Client: My target is a flowering-plant ACB domain-containing protein: MGLKEEFEEHAEKAKTLPENTSNENKLILYGLYKQATVGPVNTARPGMFNMKDRAKWDAWKAVEGKSKDEAMSDYITKVKQLLEEAAAN

My starting nanobody is: QVQLQESGGGLVQPGGSLRLSCAASGTDLDLDFMGWYRQAPGKERELVASIFGEDRLKYAESVEGRFTISRDNVKNTLYLQMNSLKPEDTAMYYCRDDFFFSWGQGTQVTVSS

Structure prediction before any mutation:
């Protein structure tokens, strides 16, 4: 299985995470997903009126130094970690 | 917590069509990570159709070929076009942000003569 195929498999699995998964972890996955599929941030930081949009953008900005392949690998690792933690509880 | 609002439900005859809409009540709607779900009385909530990523569409087998999920990025609105409706499609329909797990309040679809 190639990296992109494994990434896509784990993107599907992430939909099954518990709904109480922390917002911090959801934002980490969001940032890595955007870096993996789009690359570095390509929009201006949202204004203060849109604090949720700013949190998403900041999560994406935080990983802008990663290559797309690194972001895919890190995304896969994070999804596996969260799924394992959910199964243990 | 709930930031999504569905509309477009109603009573329709078998074979009829409806188009559901979902919009944020605020400003935070990422249309590339959305899904439509439904719950009939006495049944569990089930996926109907989803977008996850730019071009990844999925449909439940029971609605494939009859329902179409789409989005309008200008209006920041998610749609579900429902054609050839059957009594079995009767349910409360919900949109969901599949990345942050936020749900709408639902819109009722009733298919009966």
């Amino acid at each position: 299985m190639g990296l992109k195929e494994e990434f896509e498999e784990h993107a599907e699995k992430a939909k099954t995470l518990p709904e109480n998964t922390s917002n911090e972890n959801k934002l980490i996955l969001y940032g890595l997903y955007k870096q993996a599929t789009v690359g570095p941030v390509n929009t201006a930081r949202p204004g203060m009126f849109n604090m949720k949009d700013r949190a998403k953008w900041d999560a994406w900005k935080a990983v802008e130094g990663k290559s797309k392949d690194e972001a895919m690998s890190d995304y896969i690792t994070k999804v596996k970690q969260l799924l394992e933690e959910a199964a243990a509880n | 917590q709930v930031q999504l609002q569905e509309s477009g439900g109603g009573l329709v005859q078998p074979g009829g069509s409806l188009r559901l809409s979902c919009a944020a009540s605020g400003t935070d709607l990422d249309l590339d990570f959305m899904g439509w779900y439904r719950q009939a009385p006495g049944k569990e909530r089930e996926l109907v159709a989803s977008i996850f990523g730019e071009d990844r569409l999925k449909y439940a087998e029971s609605v494939e070929g009859r329902f179409t999920i789409s989005r309008d990025n200008v209006k920041n609105t998610l749609y579900l076009q429902m054609n050839s409706l059957k009594p079995e499609d009767t349910a409360m329909y919900y949109c969901r942000d599949d990345f942050f797990f936020s749900w709408g309040q639902g819109t009722q679809v009733t298919v009966s003569s």

How does it sit?

Consultant: All structures and binding effects here are inferred by computation, not observed. Numbering runs sequentially along each chain. The binder's CDR3 lays F99, F100 and F101 across a target patch that includes L17, K26, L27, Y30 and Y33. Binder R56, K58 and R96 form salt bridges with target E8, E12 and E19 respectively.

Client: Do F52Y and F101P together make a better or a worse binder?

Consultant: A far worse one, by prediction. Binder F52 rested on target K15, and F101 on target L17, P18, E19 and K26; now no reliable pose emerges. Proline removes an aromatic ring and constrains the backbone, but neither edit can be blamed individually.

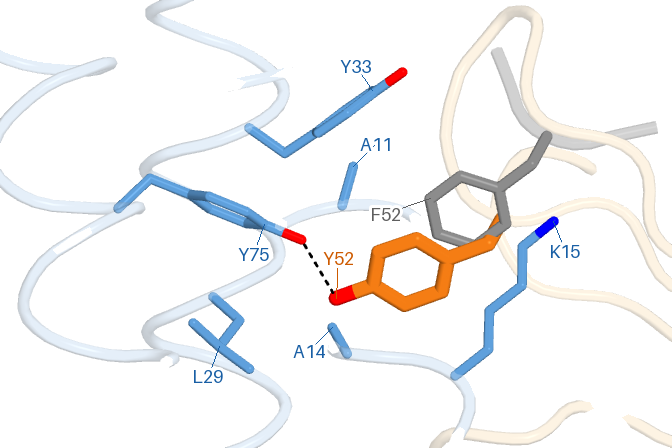
F52Y near target K15 and Y33, with the old side chain gray, the new one orange and target residues blue. Throughout, dashed lines are the polar contacts of just the one model drawn; the discussion ignores those that don't recur across predictions.

Client: Does the F52L design hold the target more tightly?

Consultant: Yes, much more tightly in the model. This CDR2 leucine keeps the contact with target K15 and adds E12, while binder I51's backbone gains a hydrogen bond to K15. A smaller side chain may let the loop settle closer. This becomes the current lead.

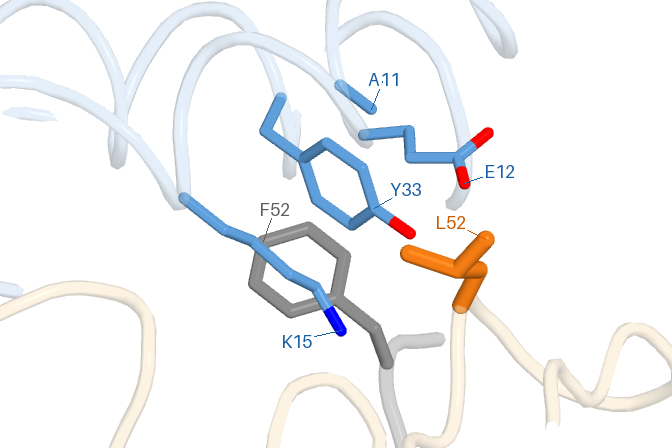
F52L with target A11, E12, K15 and Y33.

Client: Is D28Y likely to harm binding?

Consultant: Yes, severe harm is predicted. Either residue at this CDR1 position only grazes target D53. Elsewhere, binder D32 gains a salt bridge to target K34, but the binder's I51 hydrogen bond and R96 salt bridge disappear, suggesting a wider shift.

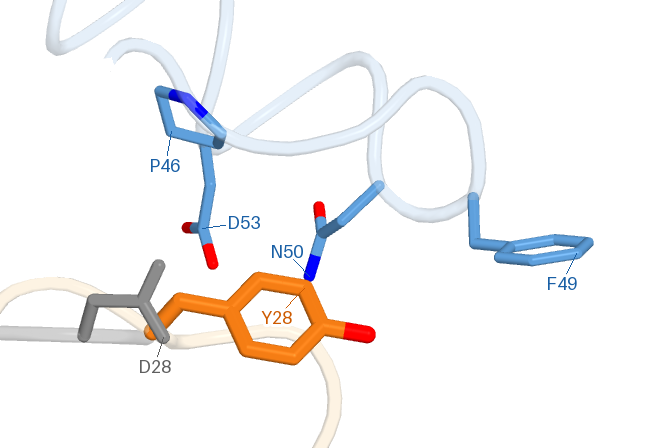
D28Y near target F49, N50 and D53.

Client: How does R56H affect binding strength?

Consultant: Predicted strength decreases. The binder's CDR2 arginine lay against target E8 in a salt bridge. Histidine, shorter and mostly uncharged, hardly reaches it, which probably explains the loss.

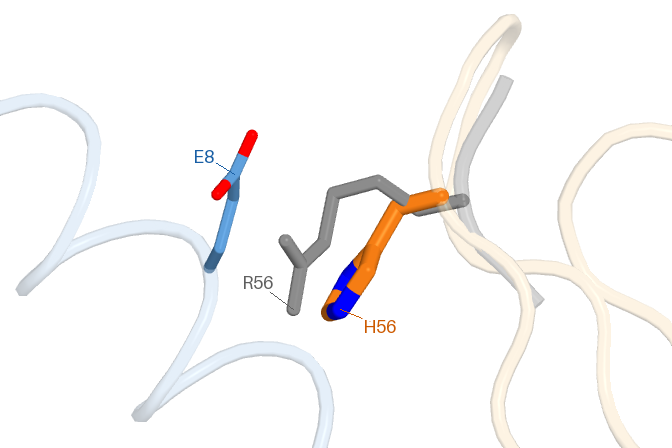
R56H with target E8.

Client: Does K58D reduce affinity?

Consultant: Yes, computed affinity falls. The edit replaces a CDR2 salt bridge to target E12 with neighboring negative charges, which presumably repel.

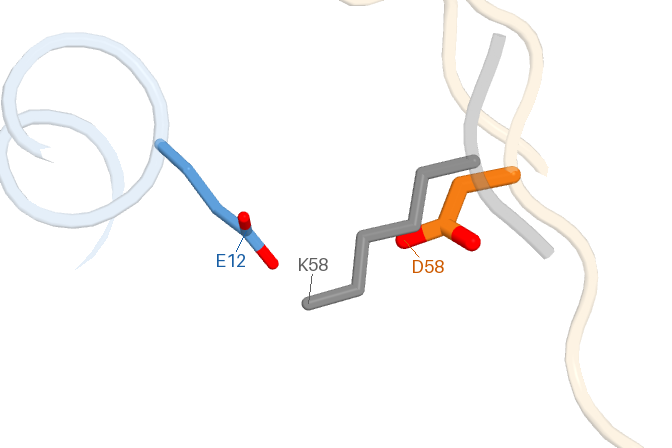
K58D with target E12.

Client: What's the verdict on G26S?

Consultant: Unfavorable, with weaker binding expected. The CDR1 glycine brushed target N50 and D53, and serine brushes only N50. Such faint contacts explain little; glycine's backbone flexibility may matter.

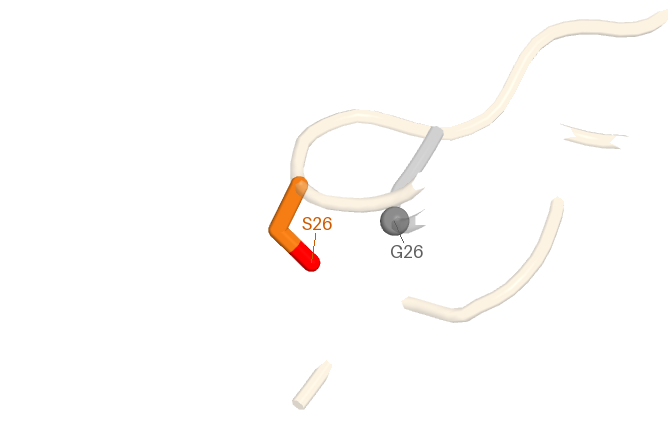
G26S, with no target residue close enough to draw.

Client: Is the binder better or worse with L52Y?

Consultant: Far worse, the model suggests. Tyrosine keeps target K15 and trades E12 for A11 and Y33, but the binder's I51 hydrogen bond and K58 salt bridge are lost. The ring may displace CDR2.

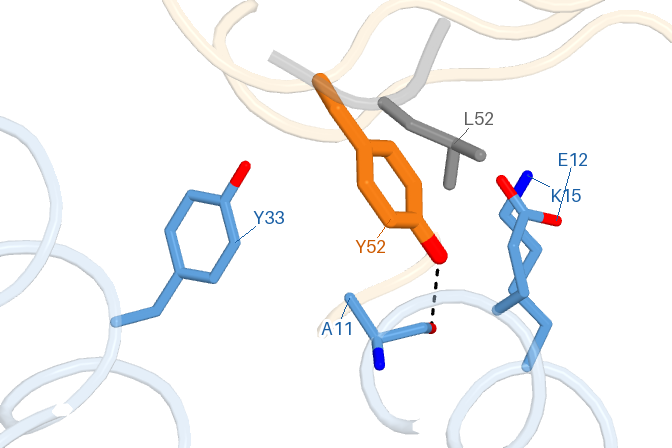
L52Y with target A11, E12, K15 and Y33.

Client: Does L29Y tighten the grip?

Consultant: No, the modelled grip loosens. The CDR1 leucine had no stable target contact, and tyrosine only skims target K56. Binder L52 also slips from target K15 to A11, so the cost may be indirect.

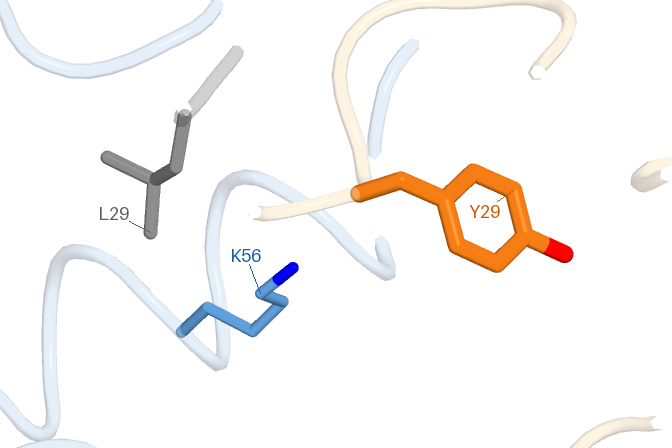
L29Y near target K56, with the old binder laid onto the new pose.

Client: Are R56Y and F99W together likely to be harmful?

Consultant: Yes, very harmful by prediction. Binder Y56 touches target E8 but forms no salt bridge, while W99 covers target Y30 and Y33 as phenylalanine did. The lost charge echoes R56H, though tryptophan's bulk could contribute.

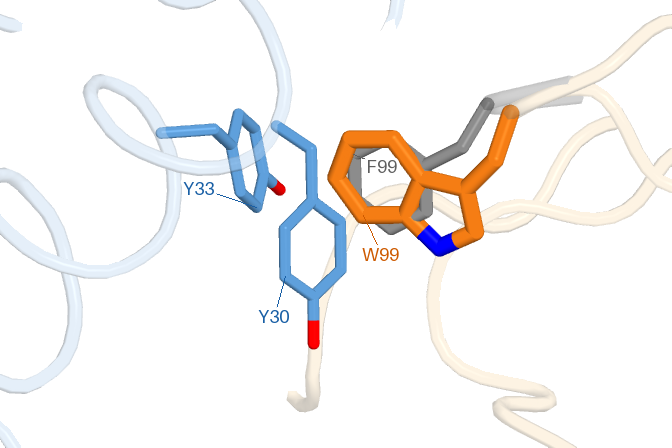
F99W with target Y30 and Y33.

Client: What is the impact of T27Y with L52Y?

Consultant: Computed binding strength decreases. Binder residue 27 stays at the fringe of target D53. Binder Y52 hydrogen-bonds to target E12 but leaves K15, and the I51 hydrogen bond goes again. The drop is milder than with L52Y alone, for reasons the contacts leave unclear.

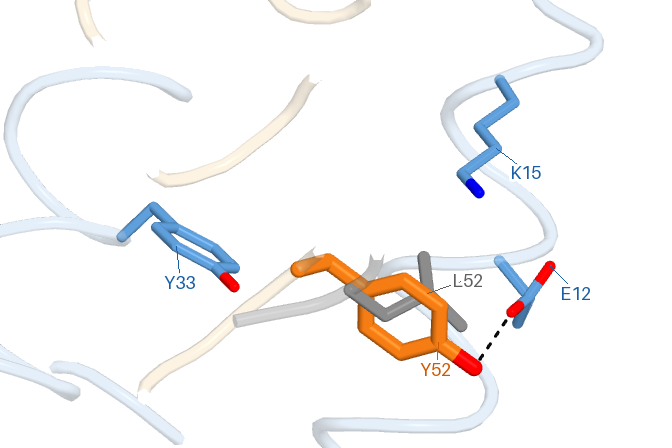
L52Y with target E12, K15 and Y33.

Client: Do D28R and F99N together reduce affinity?

Consultant: No, predicted affinity rises sharply. Where aspartate scarcely met target D53, binder R28 rests against it and forms backbone hydrogen bonds to target D53 and K56. Removing a negative charge beside D53 plausibly helps. Binder N99 still contacts target Y30 and Y33.

The interface also rearranges. Binder L31's backbone bonds to target Y33, and binder D32 engages target Y30 and K56, while the binder's I51 and L52 release target K15. The credit belongs to the pair, which joins F52L in the current lead.

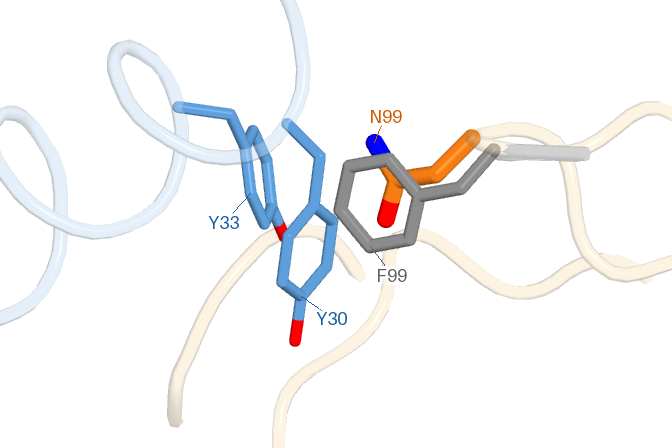
F99N with target Y30 and Y33.

Client: What's the verdict on G26Q?

Consultant: Unfavorable: modelled binding weakens. Glycine grazed target K52, whereas glutamine finds no lasting partner. Binder T27 loses its hydrogen bond to target K56, and binder L31 its bond to target Y33. As with serine, a side chain here may disturb the loop.

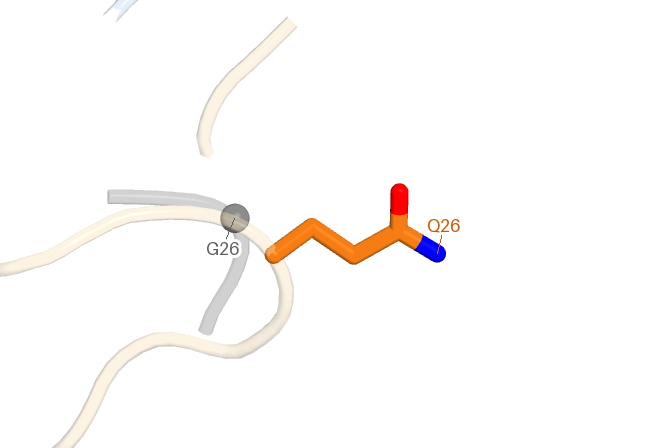
G26Q, with no target residue close enough to draw.

Client: Does T27F make a better or a worse binder?

Consultant: A much worse one, as computed. Phenylalanine still lies against target K52, but lacks the hydroxyl with which threonine could hydrogen-bond to target D53 and K56. The binder's L31 and F33 also lose backbone bonds to target Y33, so threonine may anchor CDR1.

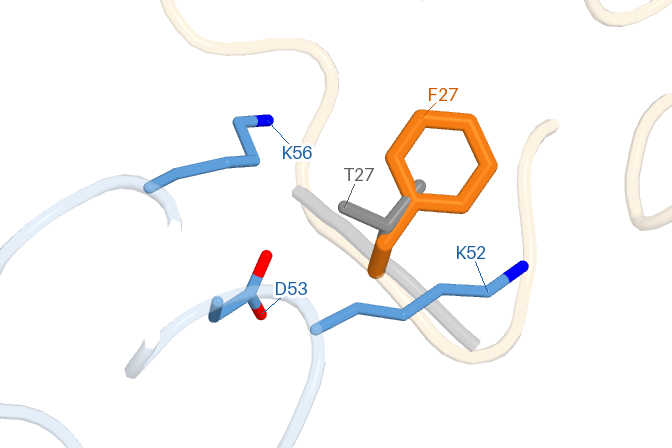
T27F with target K52, D53 and K56.

Client: Does a design with T27R and R56K hold on more tightly?

Consultant: No, its predicted grip is far looser. Binder R27 forms a salt bridge with target D53 but sits near the positive target K56, and binder R28 loses its backbone bonds. The binder's new K56 touches target E8 without arginine's salt bridge. Either edit could be responsible.

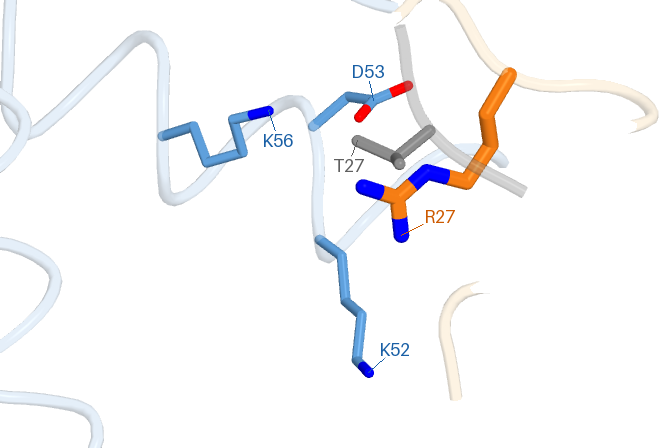
T27R with target K52, D53 and K56.

Client: Is G53F likely to hurt binding?

Consultant: Yes, the model expects harm. This CDR2 position keeps its backbone bond to target Y33, and the ring adds contacts with target K4, F7, E8, Y33 and T37. However, binder R28 lets go of target D53, so extra packing here may pull CDR1 out of place.

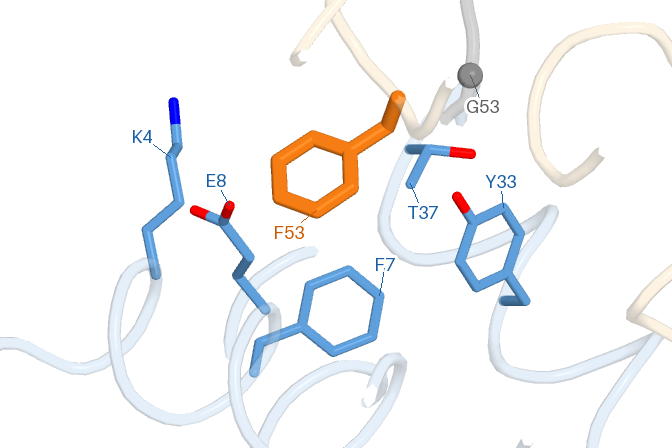
G53F with target K4, F7, E8, Y33 and T37.

Client: What do L52M and D98W do to binding strength?

Consultant: Predicted strength drops steeply. Binder L52 lay against target Y33, and D98 in CDR3 formed a salt bridge with target K15; now no dependable pose appears. Burying that lysine under tryptophan could be costly, but methionine's share is unknown.

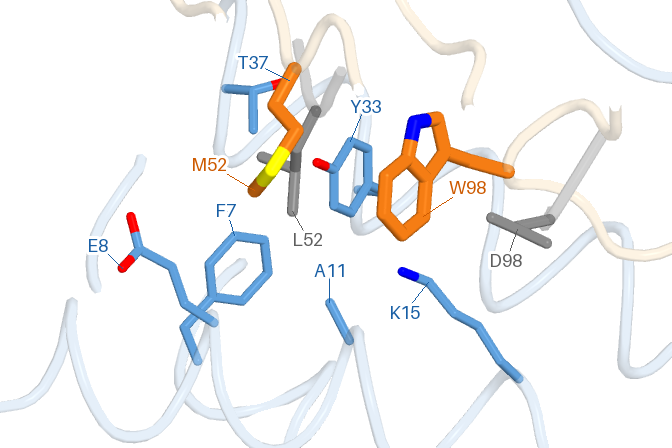
D98W and L52M near target A11, K15 and Y33.

Client: Do R28D and L52F reduce affinity?

Consultant: Yes, greatly, according to the prediction. Binder R28 held target D53 and K56, and binder L52 met target Y33, but this design has no trustworthy pose. It amounts to the starting sequence plus F99N, so asparagine alone appears insufficient.

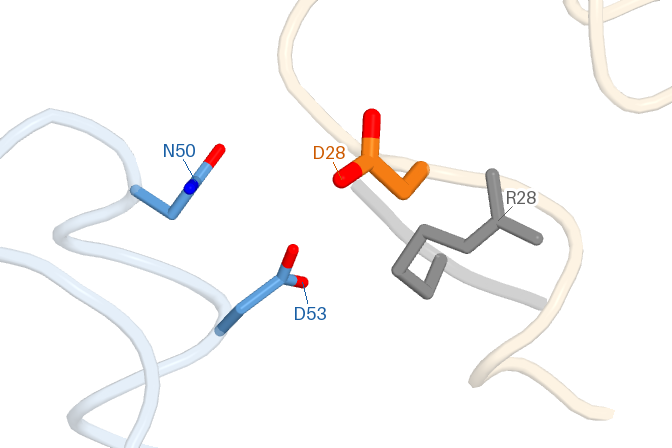
R28D near target N50 and D53.

Client: Which design is best overall?

Consultant: The one carrying D28R, F52L and F99N, with a confidently modelled interface and far better predicted binding than the start: QVQLQESGGGLVQPGGSLRLSCAASGTRLDLDFMGWYRQAPGKERELVASILGEDRLKYAESVEGRFTISRDNVKNTLYLQMNSLKPEDTAMYYCRDDNFFSWGQGTQVTVSS

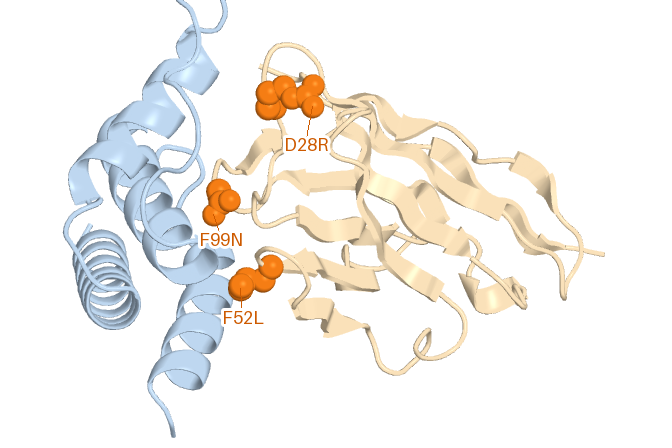
The whole final complex, with the target pale blue, the binder pale orange and side chains that differ from the start as orange spheres.

Client: So what does this target want from a binder?

Consultant: The predictions favor matched charges along the target's E8-to-E19 stretch: binder R56 for E8, K58 for E12, D98 for K15 and R96 for E19. In CDR1, they favor a small hydrogen-bonding T27 and the backbone of R28 against target D53 and K56, with acidic binder D30 and D32 meeting target K34 and K56.

Target Y30 and Y33 take packing and hydrogen bonds, including contact from binder N99, which is favored in combination with R28. Binder F100 and F101 supply aromatic cover around target L17, K26 and L27, although neither is tested alone.

The predictions also favor leucine at binder position 52 and glycine at 26 and 53. They argue against aromatic rings at binder positions 27 to 29, 52 and 53, and against giving up the charge pairs with target E8 and E12. Extra local contact is not expected to pay when it costs hydrogen bonds and salt bridges elsewhere.